Scientist: Which surface of the target, a bacterial YkgJ family cysteine cluster protein, does this nanobody cover?

Target sequence: MSKAKKTAALKRLADLYRRMDEAYAAAAEPLELTCAGCADSCCETVFRHHTYVEWAGLWAGLSALPAPRQAEIREAAENWLRRHQNPPLPGVRPRVPCPLSAESPEGLRCGLYEVRPMVCRLHGVPNVLLHPRTGKSAFPGCDRAQSLAKTCEPAPLDRTPLLTELARLEMEMVGRERMGKLPRVDLTIAEMILLGQPKI

Starting nanobody: QVQLVESGGGLVQPGGSLRLSCAASGFDIKYAYFNWYRQVPGQGLEWVTSINFLGFTRYADSVKGRFTVSRDNPKSTVSLQMNSLKPEDTGVYYCMAGTLFNRENGHWGQGTQVTVSS

Computed backbone of the complex, before any changes:
Amino acid sequence: MSKAKKTAALKRLADLYRRMDEAYAAAAEPLELTCAGCADSCCETVFRHHTYVEWAGLWAGLSALPAPRQAEIREAAENWLRRHQNPPLPGVRPRVPCPLSAESPEGLRCGLYEVRPMVCRLHGVPNVLLHPRTGKSAFPGCDRAQSLAKTCEPAPLDRTPLLTELARLEMEMVGRERMGKLPRVDLTIAEMILLGQPKI
Amino acid sequence: QVQLVESGGGLVQPGGSLRLSCAASGFDIKYAYFNWYRQVPGQGLEWVTSINFLGFTRYADSVKGRFTVSRDNPKSTVSLQMNSLKPEDTGVYYCMAGTLFNRENGHWGQGTQVTVSS
């Protein structure tokens, strides 16, 4: 894959991420949803991510960090994988922060916030996805969002056009022929870190 | 065709050792994770040990310190070294595998019998 083609795709990904943040804000506003004072950390949730373009974007952000910070994140990813097995063991629910978590005055925050994947961006608000192969899925929002929704009925964020554009960016970055030969991405953040740059 | 074939089972006296092998074919072991389960007579299927694609291992409390799981990616095999065997370790041992790129389609071997008896 050419360097120019990758750079162009990642610029479009950054723009798509900004539009995701706008969609999130629009869905969160009627609920007055904020994470201020929340005892939960969504970064302890095991999220899976499904595109090479998001994987590449994450590594672009990671590679720009100072080498000592990259080493700390790699060690945290190894520790995360020692606590999580595949498939998950019955009754075992590790509460280990995402390897990208960083301390801040407001608590734990993503250390690569601007390049975090779609699922991490949209988790808190109620959202829906209409997938042509798998049908409709819905997420009622995080626990706080669900409590706030009891006093109003906000329209859920529709992820479908955002996911469609994300898939288009992936296809344009990788190319149709190569996409047909690559395995599907179904990776946690820790796995993306330890596998290295996507080989596309 | 993905296949997992267990071997190395047999009859052994208490305190003895066995080494089970799981030969994998039809996929790239590099991204695979493996589990050993056992079916104990009169009980359900019991998880025994796991080894992930990086070689990180976990063990059930009942076998910790006695069993060691390992992988040999060039030979496409996973092994389970079982030491200090007890009668309660008797059962059919199954190798199970999945990959990071197809987690929902796990594969199972046919099993190998381990009998620990005087």

Colleague: It covers helical target residues, including L81, E191, L194 and L195, and neighbouring loops around N86 and P183. Numbering is sequential along each chain, not by an antibody scheme. All structures and binding effects here are computed rather than measured.

Scientist: Does the binder gain or lose affinity with F53->I in CDR2?

Colleague: It is predicted to lose a great deal. F53 rests against target L81 and L195, and the isoleucine variant has no reliable pose. Those leucines probably suit a broad ring better than a smaller, branched side chain.

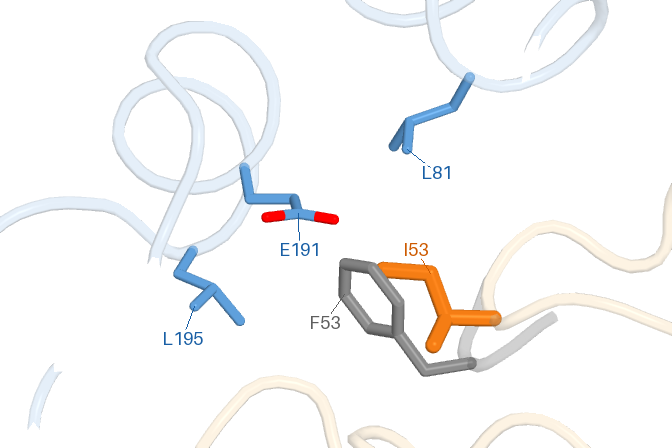
F53->I near target L81, E191 and L195, with the old side chain gray, the new one orange and target residues blue. The close-ups each come from a single predicted structure, whose polar contacts are dashed; only those that persist from model to model count as bonds in the text.

Scientist: Is N35->G in CDR1 affinity-enhancing, affinity-reducing or neutral?

Colleague: Strongly affinity-reducing, as modelled. Binder N35 hydrogen-bonds to the backbone of target N86. Glycine has no side chain to make that bond, which may be why the placement becomes uncertain.

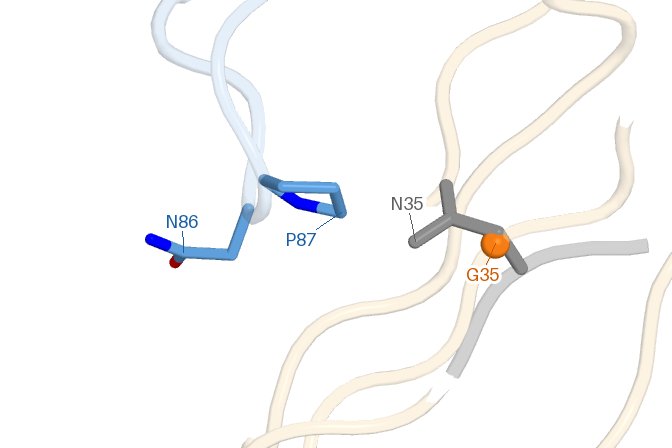
N35->G beside target N86 and P87.

Scientist: Weaker or stronger with E104->R in CDR3?

Colleague: Neither, by prediction. Neither side chain touches the target consistently, so the charge reversal seems to matter little. Binder F53 loses its contact with target L195, and the starting design remains the current lead.

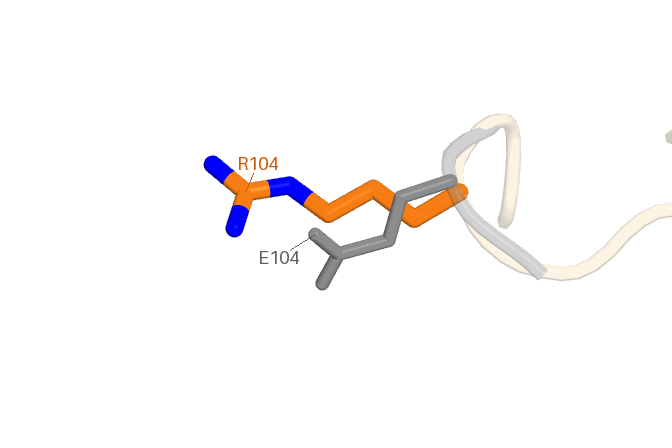
E104->R, with no target residue close enough to draw.

Scientist: Do Y33->L in CDR1 and R103->S in CDR3 together gain or lose affinity?

Colleague: Predicted affinity falls sharply. Binder Y33 lies against target N86. Binder R103 hydrogen-bonds to target N86 and the D186 backbone and forms a salt bridge with E191, despite touching the like-charged R48. Serine could hardly span that network, but either substitution could explain the unsettled pose.

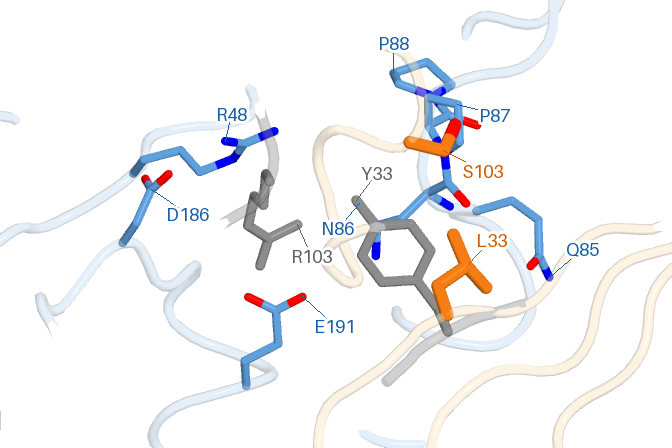
Y33->L and R103->S laid onto the earlier pose, near target R48, N86, D186 and E191.

Scientist: How would you classify Y33->Q alone?

Colleague: As strongly affinity-reducing in the prediction, with no dependable pose. Glutamine can hydrogen-bond, but it lacks the flat ring that probably supports target N86.

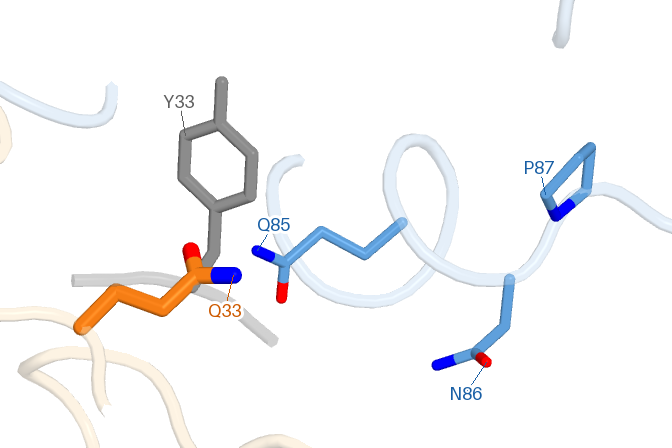
Y33->Q beside target Q85, N86 and P87.

Scientist: Is binding weaker or stronger with F56->D and R58->N in CDR2?

Colleague: Weaker, as computed. Binder F56 touches target E78, L81 and R82, while binder R58 meets target Q85. The variant's placement is uncertain. Aspartate might be repelled by target E78, though this pair alone cannot separate the effects.

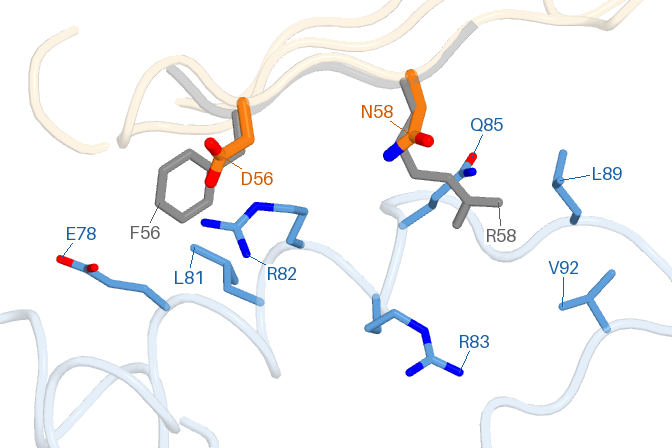
F56->D and R58->N near target E78, L81, R82 and Q85.

Scientist: Does F101->S in CDR3 raise or lower affinity?

Colleague: It lowers predicted affinity greatly. F101 nestles against target W55 and P183. Small, polar serine presumably cannot cover those rings, and no clear binding arrangement emerges.

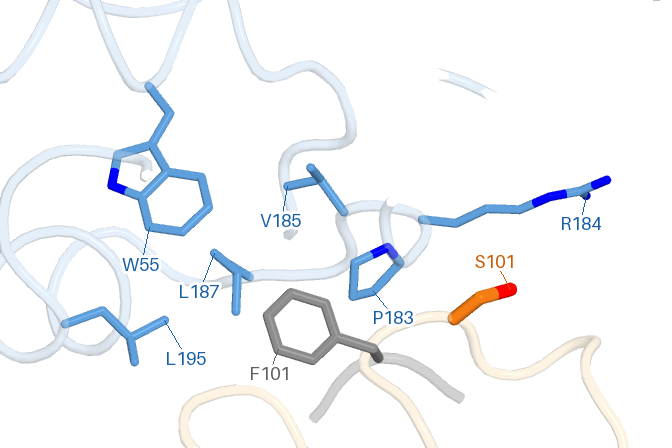
F101->S near target W55, P183, L187 and L195.

Scientist: Is L100->D, also in CDR3, enhancing, reducing or neutral?

Colleague: Heavily affinity-reducing, as modelled. L100 sits against target E191. The variant has no trustworthy pose, but aspartate would remove nonpolar surface and bring two negative charges together.

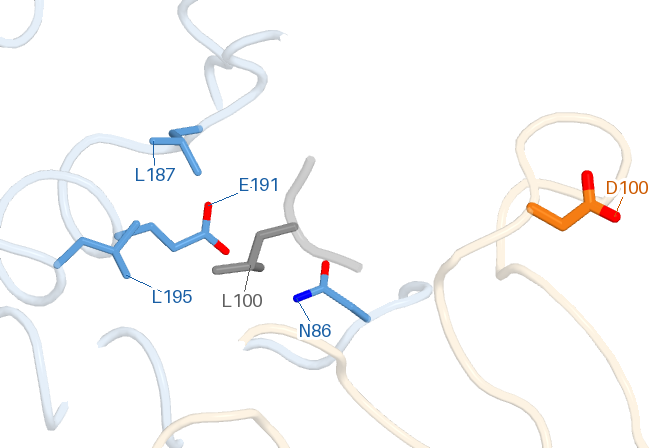
L100->D laid onto the earlier pose, near target N86, L187, E191 and L195.

Scientist: Weaker or stronger with F56->G?

Colleague: Stronger, by prediction, so this becomes the current lead. The ring's contacts with target E78, L81 and R82 shrink to a graze of R82, while binder N52 now reaches target L81. Removing bulk may let CDR2 settle more closely.

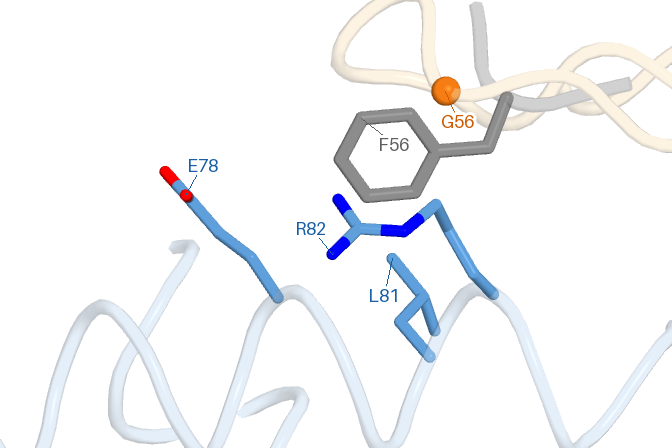
F56->G beside target E78, L81 and R82.

Scientist: On that lead, do F53->T and R58->D gain or lose affinity?

Colleague: They are expected to lose much of it, and the pose becomes unreliable. In the lead, binder F53 touches target L81, L194 and L195, and binder R58 meets target Q85 near R83. Losing the ring is a plausible cause, given F53->I, but the aspartate may contribute.

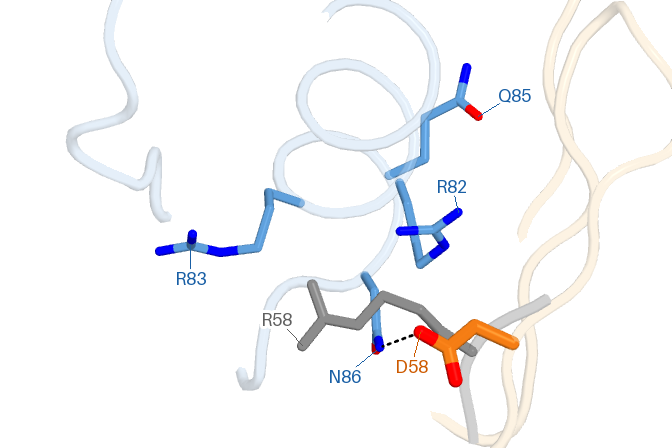
R58->D near target R82, R83, Q85 and N86.

Scientist: How do you classify Y33->L with N35->I?

Colleague: Strongly affinity-reducing, as computed, with no settled placement. Both original residues engage target N86, through ring packing and a backbone hydrogen bond respectively. Aliphatic side chains offer neither, although their separate costs are unknown.

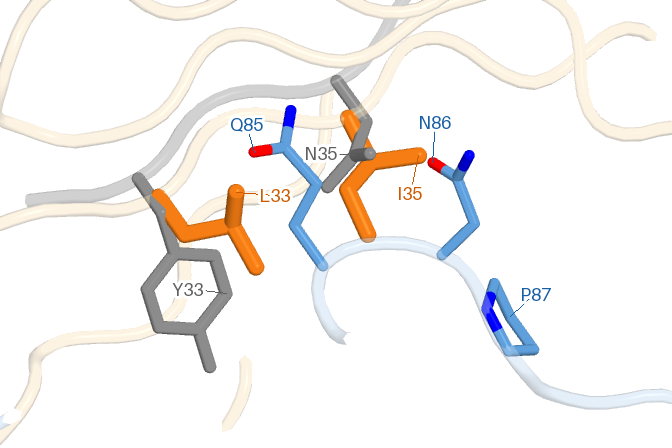
Y33->L and N35->I beside target Q85, N86 and P87.

Scientist: Is the binder weaker or stronger with R58->N alone?

Colleague: Stronger in the prediction, and N58 joins G56 in the current lead. Asparagine keeps the contact with target Q85, hydrogen-bonds to the R82 backbone and removes a positive charge near R83, probably easing repulsion. Binder F101 also gains contact with target L195. This points to aspartate as the trouble in the earlier F56->D and R58->N pair.

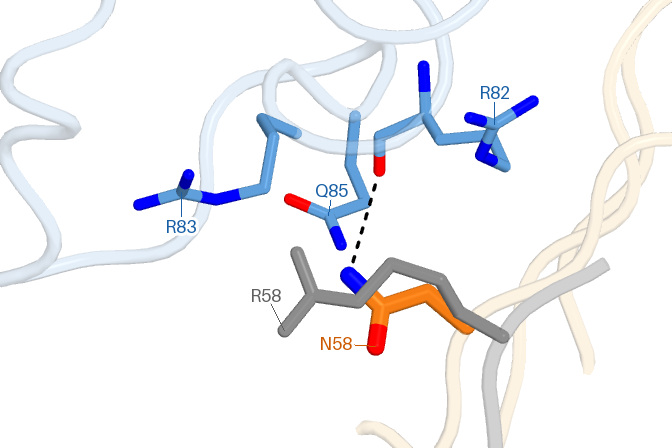
R58->N beside target R82, R83 and Q85.

Scientist: Is affinity gained or lost with Y31->G in CDR1 and L54->F in CDR2?

Colleague: Lost, as modelled. Glycine gives up the tyrosine's contact with target L195. Phenylalanine keeps the leucine's contact with target L194 and adds E78 and L81, while binder L100 and F101 both reach target L187. The added contacts don't explain the decline; losing Y31 might, but neither substitution is isolated.

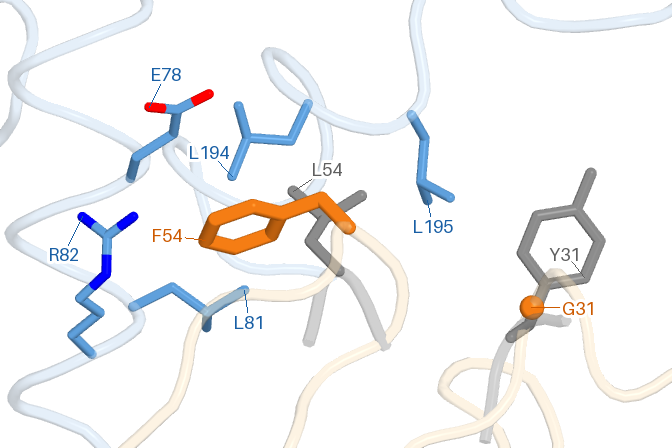
Y31->G and L54->F near target E78, L81, L194 and L195.

Scientist: Is N35->D enhancing, reducing or neutral?

Colleague: It greatly reduces predicted affinity and leaves the pose in doubt. Aspartate resembles asparagine in size but is charged and lacks its amide donor. Together with the glycine result, this suggests that the backbone of target N86 needs a hydrogen-bond donor here.

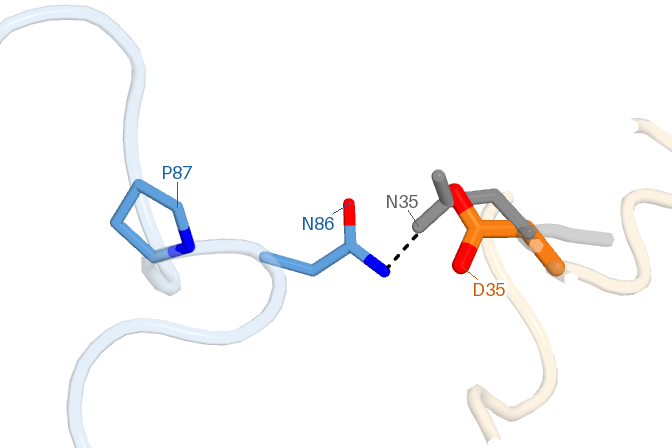
N35->D beside target N86 and P87.

Scientist: Weaker or stronger with L100->T?

Colleague: Much weaker, by prediction, with no convincing pose. In the lead, L100 touches target E191 and L195. Threonine is uncharged, so repulsion cannot explain both this and L100->D. Leucine's nonpolar reach is the likelier common factor.

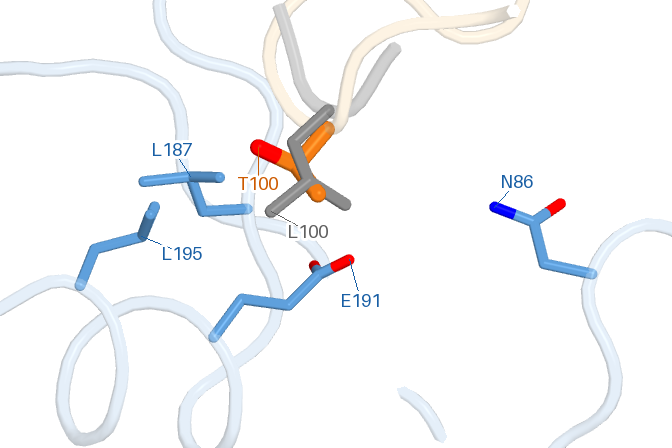
L100->T near target N86, L187, E191 and L195.

Scientist: Does F101->T gain or lose affinity?

Colleague: The computed loss is large, and the variant cannot be placed reliably. The lead's F101 contacts target W55, P183 and L195. Threonine, like serine, appears too small and polar for that patch.

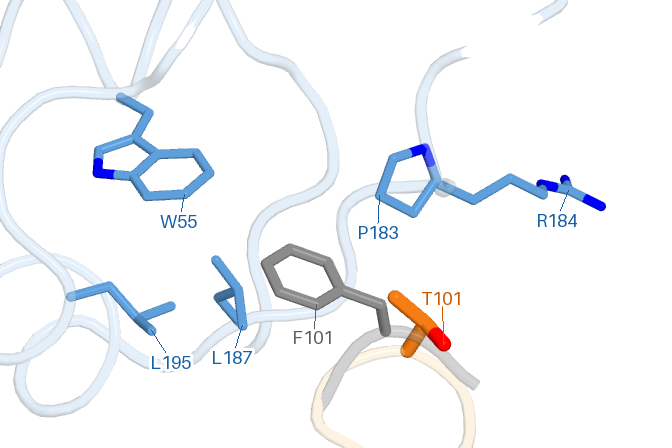
F101->T laid onto the earlier pose, near target W55, P183, L187 and L195.

Scientist: How would you classify T57->A with N58->S in CDR2?

Colleague: Affinity-enhancing, as modelled, and both enter the current lead. Binder position 57 only brushes target R82 before and after. At 58, a hydrogen bond to target Q85 replaces the Q85 packing and the R82 backbone bond. A short hydroxyl may fit well there, but neither substitution can take sole credit.

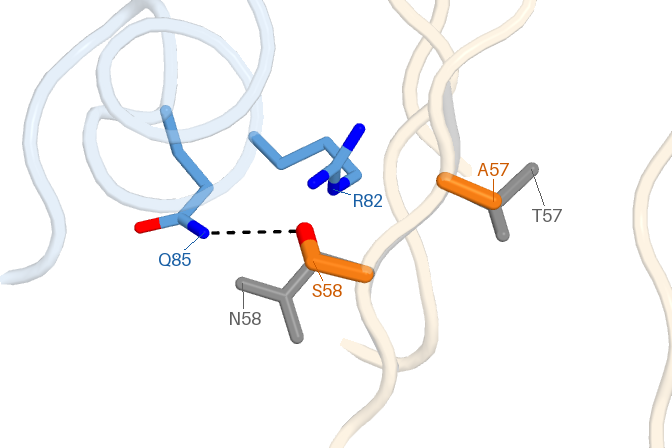
T57->A and N58->S beside target R82 and Q85.

Scientist: Which design is best overall?

Colleague: The one carrying F56->G, T57->A and R58->S relative to the start. It has a confidently modelled interface and is predicted to bind far better than the starting nanobody.

Final sequence: QVQLVESGGGLVQPGGSLRLSCAASGFDIKYAYFNWYRQVPGQGLEWVTSINFLGGASYADSVKGRFTVSRDNPKSTVSLQMNSLKPEDTGVYYCMAGTLFNRENGHWGQGTQVTVSS

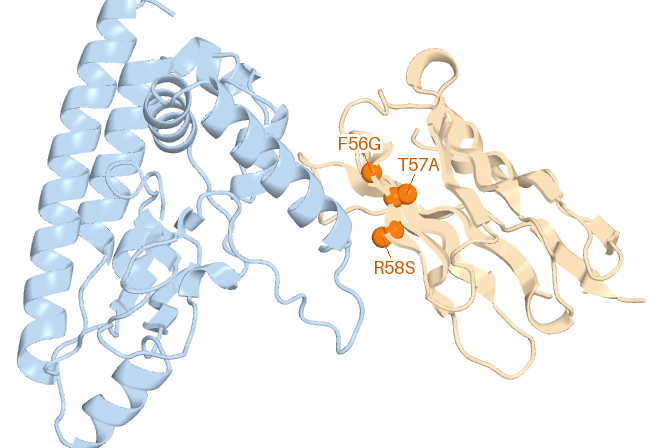
The final complex, with the target pale blue, the binder pale orange and side chains that differ from the start as orange spheres.

Scientist: What does this target want from a binder?

Colleague: The predictions favor large nonpolar side chains on its hydrophobic patches: binder F53 against target L81, L194 and L195, binder L100 against target E191 and L195, and binder F101 against target P183 and L187. Around target N86, they favor an aromatic ring at binder position 33 and a neutral amide at 35. The binder's R103, with its polar network, and Y31 look worth keeping, though neither is changed alone.

Near target R82 and Q85, they favor a compact CDR2, with glycine at 56 and a small, neutral hydrogen-bonding residue at 58. They argue against shrinking the hydrophobic anchors, against aspartate at binder positions 35, 100 and probably 56, and against arginine at 58, close to target R83.